# Reshaping a minibinder against a methyltransferase domain

A tyrosine on one of the target's strands lay at the middle of this binding site, with a proline-rich loop to one side and an acidic stretch to the other. The target was the methyltransferase type 11 domain-containing protein of Syntrophotalea acetylenica, and the binder was a 65-residue design with two helices. All structures and effects described here were computed, and none was verified by measurement.

Target sequence: MHNGHPGSRSSEPYLDKNAILEALAIRPGQIIVDAGCGSGYMTRLFARALGGAGRVYAIDRTAPEISDDEETPASAVIYPLTADITTVIPLPSGFVDLIYLSNVFHIFSEDQVGGFNRQVRRLLKPGGRLAIVDLVKRPTPIGPPLDMRRSPQELQGLIDLAPAGLFEVGEYFYLQLFGKKD

Starting binder: HSSSSSDRSEERLEPLKPILQQFIDELAEDSDDDEEVSQAREEAQKILEQNLEQVERYRRRRRRR

The two are predicted to dock like this:
């Protein structure tokens, strides 16, 4: 098991980023929250997909350092925020088109899942979506023990939104989409 | 001159302030809980300060170099 910096760095070689972008179906001009953004790997891909009229709020509990060395007018502006999506994200209600959470959900305590559900429901626009990427619940060469993982079915029982698609995003990862219930 | 990139960094972060202020105003409007409003206000101001400090540190490094 590779034990690099926590979060997305150890999973990056195994994620299928094209499958992720296809599943998310990002549209120009959308507002995206990259919750637990880490180094900003996916943040930059989202910014390119959004185009210059879009925005990405890159959230991490520790101050994100996301370089803008190669930022262009053709890419969305990235706004780094130090915040915790399980308590409060200082953005207005109904502000966000898409919230993306990768390799973070399995760490949440029961109270944190509750806080997460409240913030997600508050932040998303009508028609907005939540995407969660995490490890499959079967043996893999990387990742935490199985008892710390959640299958898509277990995840669906913990999230207060309707399931809206399930995708393979690399050999060991799934992406579960959710939308607001009718 | 070399000040243009520092100016762009400040301009890039400028739209964040009204968004954070809108969040603060929203919580004050829905204020059945003074502690929750105070907590959210502190979080929003902390984020503003951190972003402003980031720009200020960038400007200091450019002056030294």
């Amino acid at each position: 098991m590779h034990n690099g910096h926590p979060g997305s760095r150890s999973s990056e070689p195994y994620l299928d980023k094209n499958a992720i972008l296809e599943a998310l179906a990002i549209r120009p001009g959308q507002i995206i929250v990259d919750a637990g953004c880490g180094s900003g790997y996916m943040t930059r891909l989202f910014a390119r997909a959004l185009g210059g009229a879009g925005r990405v709020y890159a959230i991490d509990r520790t101050a994100p350092e996301i370089s803008d060395d190669e930022e262009t007018p053709a890419s969305a502006v990235i706004y780094p925020l130090t915040a915790d999506i399980t308590t409060v994200i200082p953005l207005p209600s109904g502000f966000v088109d898409l919230i993306y959470l990768s390799n973070v959900f399995h760490i949440f305590s029961e109270d944190q899942v509750g806080g997460f559900n409240r913030q997600v429901r508050r932040l998303l626009k009508p028609g907005g979506r939540l995407a969660i990427v995490d490890l499959v619940k079967r043996p893999t060469p990387i990742g935490p023990p199985l008892d710390m993982r959640r299958s898509p079915q277990e995840l669906q029982g913990l999230i207060d939104l309707a399931p809206a698609g399930l995708f393979e995003v690399g050999e060991y990862f799934y992406l579960q989409l959710f939308g607001k219930k009718d | 001159h070399s000040s243009s990139s520092s100016d762009r960094s400040e301009e890039r972060l400028e739209p964040l302030k009204p968004i954070l202020q809108q969040f603060i105003d929203e919580l004050a409007e829905d204020s059945d809980d003074d502690e929750e409003v105070s907590q959210a206000r502190e979080e929003a101001q902390k984020i503003l300060e951190q972003n402003l400090e980031q720009v200020e540190r960038y400007r200091r490094r450019r002056r030294r170099r």

Each round made replacements in the binder and compared the result with the parent sequence, the best design up to that point.

## Round 1: Arg12His + Pro15Ile

On the first helix, Arg12 formed salt bridges with target Asp68 and Glu71, while Pro15 grazed target Tyr79. The variant's predicted binding was judged about equivalent to that of the parent sequence, which was kept. His12 rested on target Val77 and Tyr79, and Ile15 brushed target Arg55 and Tyr79. The binder shifted, bringing its Gln54 and Arg62 onto the target, which perhaps offset the lost salt bridges.

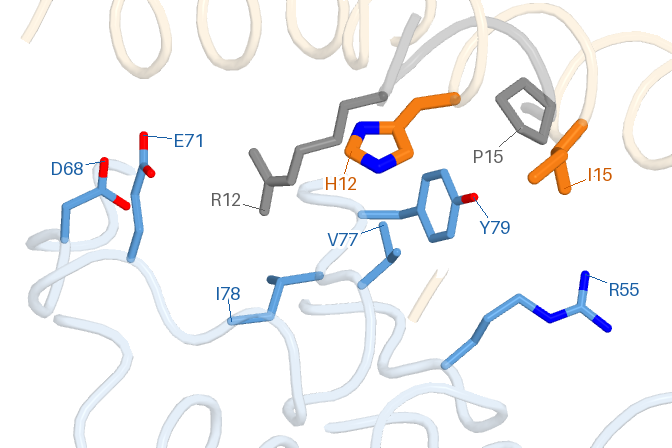
Arg12His + Pro15Ile near target Asp68, Glu71 and Tyr79, with old side chains gray, new ones orange and target residues blue. The close-ups each come from a single predicted structure, whose polar contacts are dashed; the discussion ignores those that don't recur across predictions.

## Round 2: Arg12Gln + Phe23Leu

Arg12 paired with the acidic stretch, and Phe23, further along the first helix, lay against target Val88, Pro90, Leu91 and Arg122. Carrying both replacements, the binder was predicted to be impaired in binding, and they were dropped. No reliable pose emerged. Leucine may have been too small to cover the ring's patch, though its effect was not isolated.

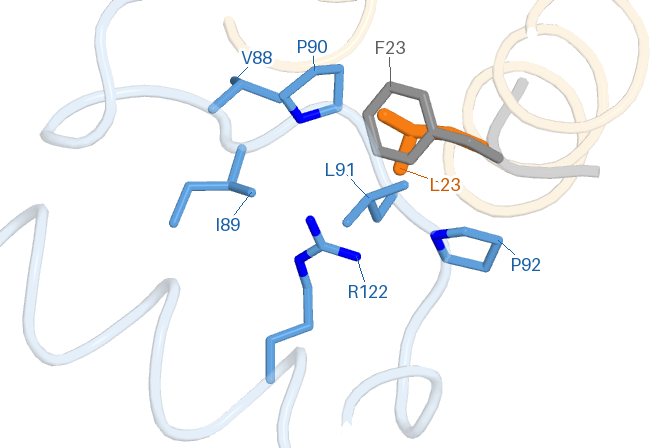
Phe23Leu beside target Val88, Pro90, Leu91 and Arg122.

## Round 3: Gln22Glu

Gln22 leaned on target Pro92. The replacement left the binder about equally potent in the model, so the parent sequence stayed. Glu22 kept the contact, probably because the two side chains share a shape. Elsewhere, binder Arg12 lost its salt bridge to target Asp68.

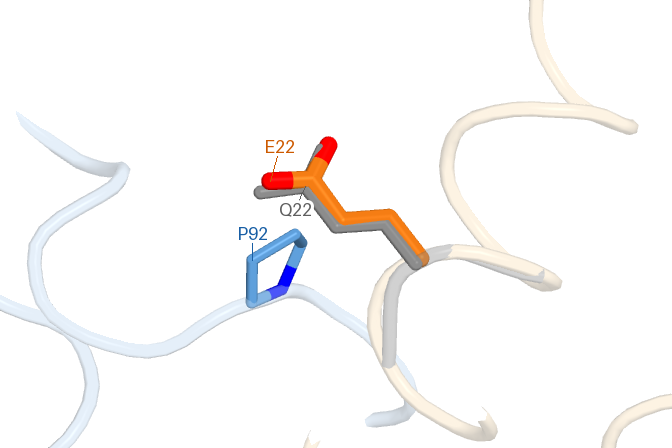
Gln22Glu beside target Pro92.

## Round 4: Arg12Asn

This round changed only Arg12, the partner of target Asp68 and Glu71. The model indicated essentially unaltered binding, and the replacement was not adopted. The short, neutral Asn12 merely skimmed target Val77 and Tyr79. The salt bridges apparently contributed little at this stage, as is common for charge pairs exposed to water.

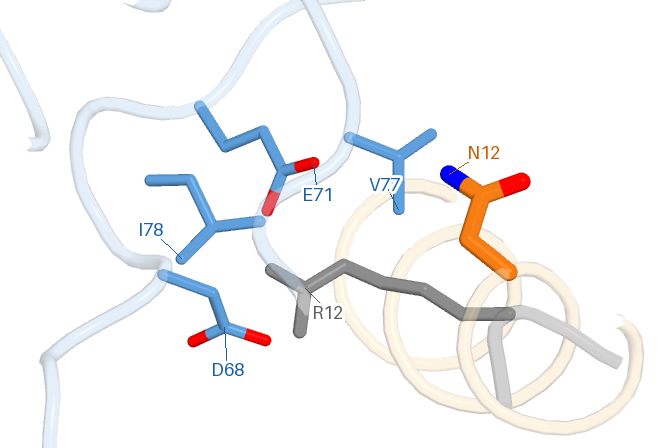
Arg12Asn near target Asp68, Glu71 and Val77.

## Round 5: Pro15Leu + Asp34Glu

Pro15 lightly touched target Tyr79, and Asp34, on the second helix, had no lasting target contact. Predicted binding was judged far better, and the variant became the parent sequence. Leu15 still only grazed the tyrosine and Glu34 remained free, but binder Arg12 now packed on target Tyr79.

So small a change in contacts hardly explained the gain. Removing a proline, which lacks the backbone hydrogen used in helical bonding, may have steadied the helix. However, Pro15Ile had brought no net gain alongside Arg12His, and Asp34Glu could also have contributed.

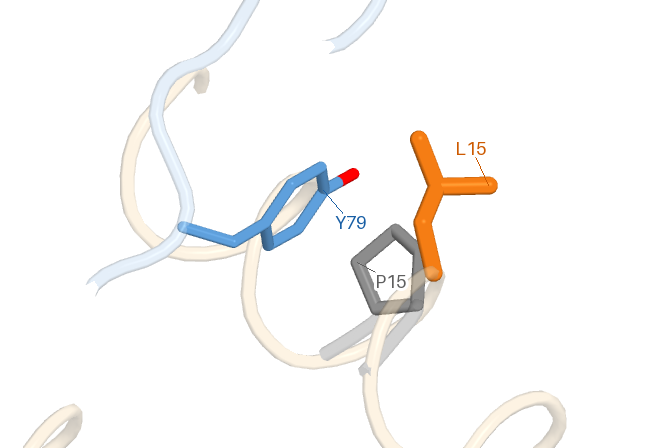
Pro15Leu beside target Tyr79.

## Round 6: Glu43His

Glu43, on the second helix, made no stable contact with the target. With histidine there, the binder was improved in predicted binding, and the replacement was carried forward. His43 hydrogen-bonded to the backbone of target Thr82 and packed on target Ala83 and Pro90, while binder Glu26 gained packing on target Ser93. A flat ring with polar nitrogens seemed to suit this mix of exposed backbone and nonpolar surface.

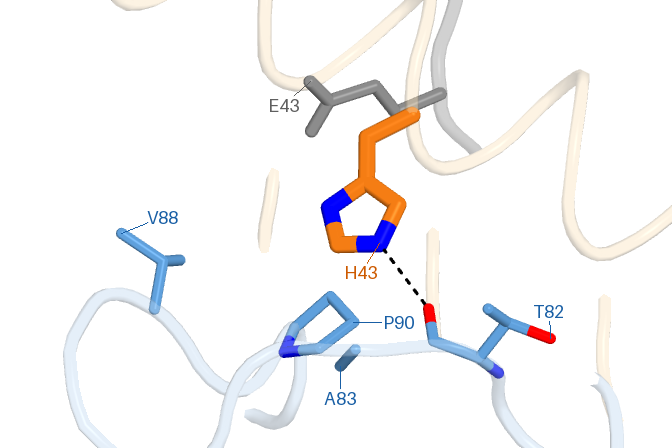
Glu43His among target Thr82, Ala83, Val88 and Pro90.

## Round 7: Ser5Arg

Ser5, in the loop before the first helix, brushed target Asp68. The replacement was predicted to leave potency about the same and was set aside. Arg5 found no steady partner, perhaps because the loop was too mobile to hold a charge pair.

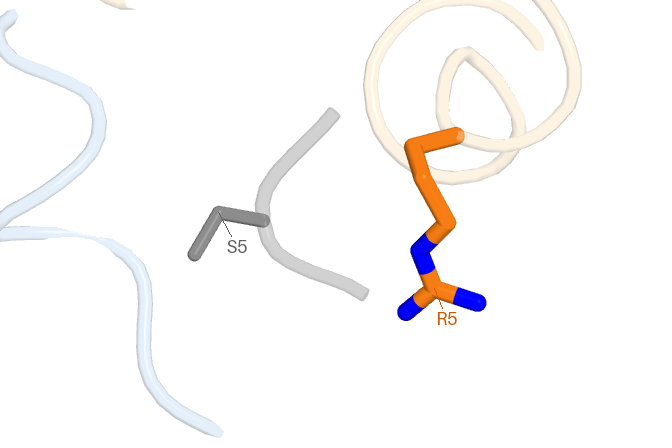
Ser5Arg, with the old binder overlaid on the new pose and no target residue near enough to draw.

## Round 8: Ser9Ala + Arg12Val + Glu43His Position Revisited as His43Lys

Ser9 had no steady contact, Arg12 now lay across target Val77, Tyr79 and Pro80, and His43 held target Thr82, Ala83 and Pro90. The model reported impaired binding, so the parent sequence stood. Ala9 stayed free, Val12 reached only target Tyr79, and Lys43 touched only target Val88. Losing the histidine's hydrogen bond and packing was a plausible cause, although the smaller valine may have added to it.

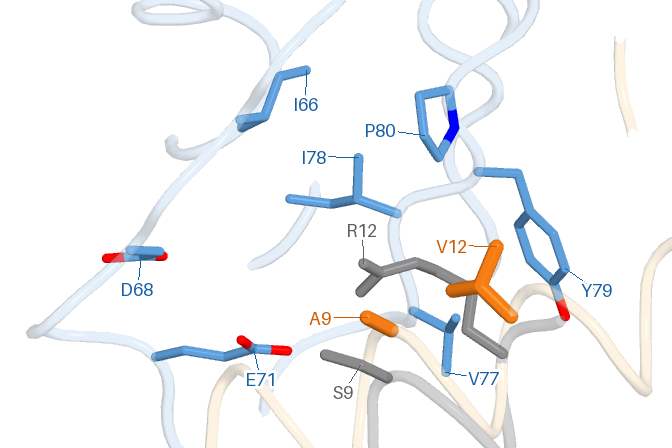
Arg12Val + Ser9Ala near target Val77, Tyr79 and Pro80.

## Round 9: Gln22Leu + Phe23Leu + Ile47Val

Gln22 and Phe23 covered the target loop from Val88 to Pro92, and Ile47, on the second helix, met target Leu81. Predicted binding was judged far worse, and the variant was discarded. As in the earlier round with Leu23, no dependable pose was found. Shrinking two hydrophobic side chains together may have hollowed out the interface.

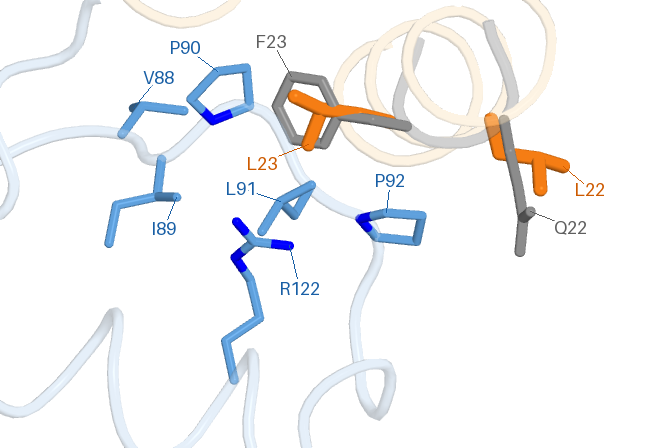
Phe23Leu + Gln22Leu near target Val88, Pro90 and Pro92.

## Round 10: Ser9Asn + Leu16His + Ile19Val

Ser9 was free, while in the middle of the first helix Leu16 packed on target Tyr79 and Leu81, and Ile19 on target Pro92 and Phe95. With these replacements the binder was impaired in modelled binding, and none was kept. Asn9 touched nothing steadily, Val19 retained its partners, and His16 added target Tyr57. Binder Asn51, however, lost a hydrogen bond to the backbone of target Pro80. A polar ring and a shorter side chain probably fitted this greasy surface less well.

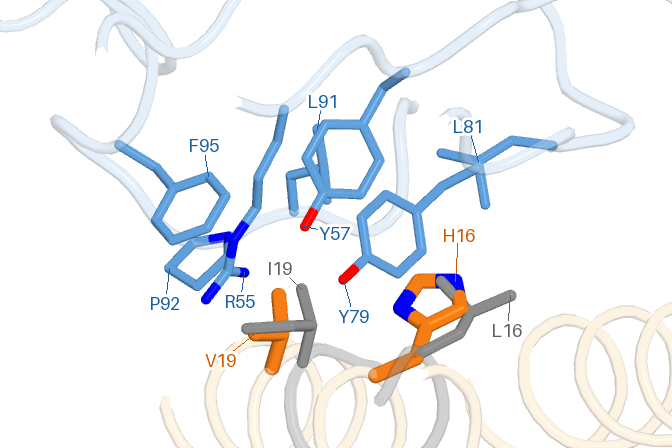
Ile19Val + Leu16His near target Tyr79, Leu81, Pro92 and Phe95.

## Round 11: Leu20Met + Glu26Asn + Arg57Ile

Leu20 sat on target Pro90. Glu26 packed on target Pro92 and Ser93, hydrogen-bonded to that serine's side chain and backbone, and paired with target Arg122. Binder Arg57 formed a salt bridge with target Glu65. The replacements were predicted to make the binder far less potent and were rejected.

Met20 reached target Leu81 as well as Pro90, but Asn26 and Ile57 lost hold of the target. The binder shifted, and His43 traded its bond to target Thr82 for one to target Thr87. Losing polar anchors on both helices likely loosened the fit.

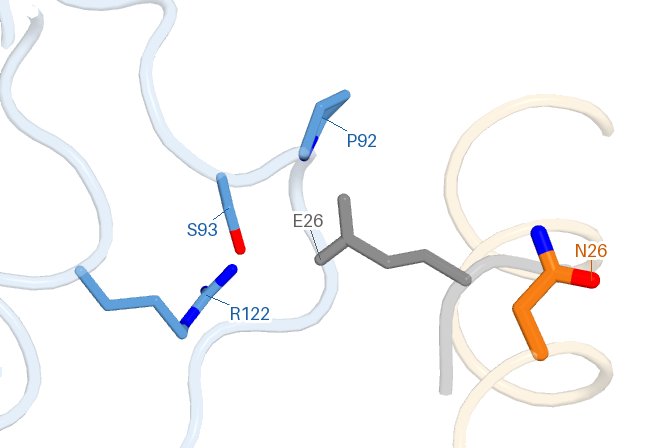
Glu26Asn near target Pro92, Ser93 and Arg122.

## Round 12: Leu15Gly + Gln50Trp + Arg61Ile

Leu15 by now packed on target Tyr79. On the second helix, Gln50 hydrogen-bonded to target Thr82 and Arg61 had no steady contact. The model indicated improved binding, and this variant became the parent sequence.

Trp50 packed on target Ala63 and Pro80, Gly15 scarcely met the tyrosine, and Ile61 remained free. Binder Arg8 and Glu11 gained packing on target Glu71 and Val77, respectively, while Arg12, Glu26 and Asn51 each gave up a contact. The broad indole ring may have supplied the gain, though it was not tested alone. Leucine was evidently dispensable at position 15.

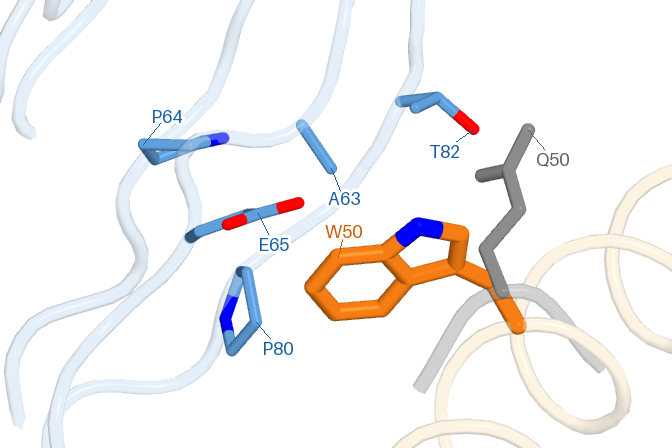
Gln50Trp near target Ala63, Pro80 and Thr82.

## Round 13: Asn51Asp + Tyr58Phe

On the second helix, Asn51 grazed target Pro80 and Tyr58 rested on target Asp68. Predicted binding was judged worse, so the parent sequence was retained. Neither new residue held a contact, and binder Arg8 and Glu11 lost their recent packing, although Arg12 and Glu26 regained some. Adding negative charge and removing a hydroxyl may both have been unfavorable near the target's acidic stretch.

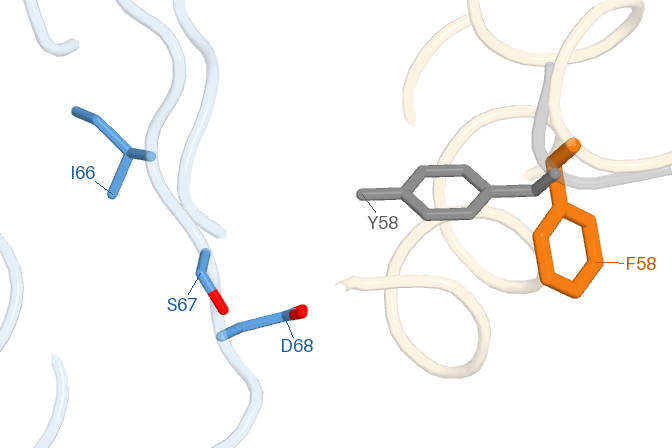
Tyr58Phe near target Ile66, Ser67 and Asp68.

## Round 14: Arg12Gln + Phe23Ile + Glu26Lys

Arg12 bridged to target Asp68 and Glu71 and packed along target Ile78 to Pro80. Phe23 covered target Val88, Pro90 and Leu91, and Glu26 bonded to target Ser93. Carrying the three replacements, the binder was severely impaired in predicted binding, and they were abandoned. It took a different pose in which none of the new residues engaged steadily. Since Arg12 alone had been replaceable earlier, the lost ring and the charge reversal near target Arg122 were the likelier causes.

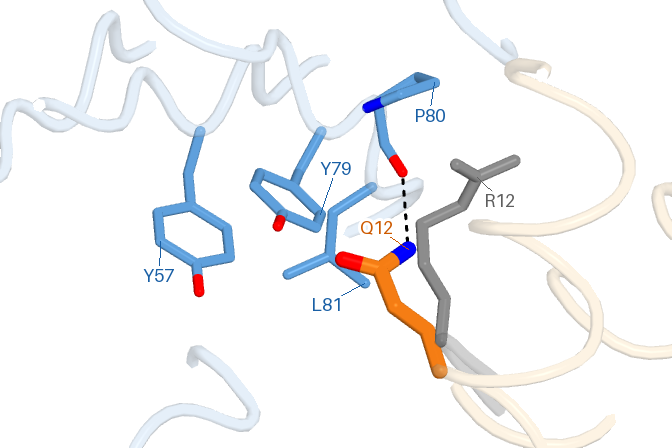
Arg12Gln near target Tyr57, Tyr79, Pro80 and Leu81, with the old binder overlaid on the new pose.

## Round 15: Arg8Thr + Phe23Tyr

Arg8 packed on target Glu71 and Val77, formed a salt bridge with that glutamate, and bonded to the backbone of target Thr72. Phe23 occupied its usual patch. The pair was predicted to make the binder less potent and was not kept. Thr8 touched only target Asp68, which binder Tyr58 no longer reached. Tyr23 kept the ring's contacts and added target Pro92 and Arg122. Losing the arginine's reach was a plausible cause, but burying a hydroxyl could also have been costly.

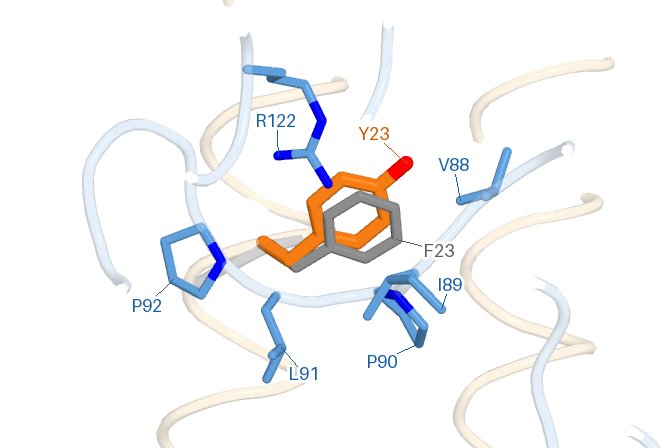
Phe23Tyr near target Val88, Pro90, Leu91, Pro92 and Arg122.

## The resulting design

The best design came from round 12 and differed from the start by Pro15Gly + Asp34Glu + Glu43His + Gln50Trp + Arg61Ile. It was predicted to bind far better than the starting binder, with a confidently modelled interface.

Final binder: HSSSSSDRSEERLEGLKPILQQFIDELAEDSDDEEEVSQAREHAQKILEWNLEQVERYRRIRRRR

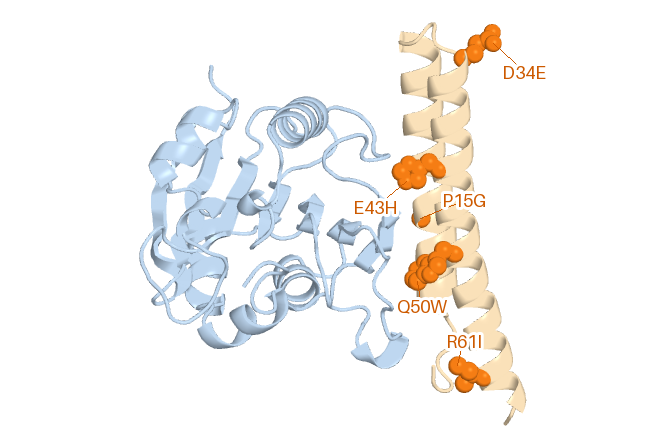
The final complex, with the target pale blue, the binder pale orange and side chains that differ from the start as orange spheres.

## What the predictions favored

The predictions favored a hydrophobic core of binder Leu16, Ile19, Leu20, Phe23 and Ile47 over the target's Tyr79, Leu81 and Val88 to Phe95 region. On the second helix they favored histidine at 43, the only gain traced to a single replacement, and tryptophan at 50, against target Ala63 and Pro80.

At the edges, the preferred binder had Glu26 bonding to target Ser93, and Arg8 and Tyr58 facing the acidic stretch. Position 12 tolerated smaller polar residues early on, position 22 accepted glutamate, and position 15 needed no large side chain.

The changes to avoid, all inferred from combined replacements, were an aliphatic residue at 23, loss of the acid at 26, lysine at 43, smaller or more polar core residues, and added negative charge near the acidic stretch.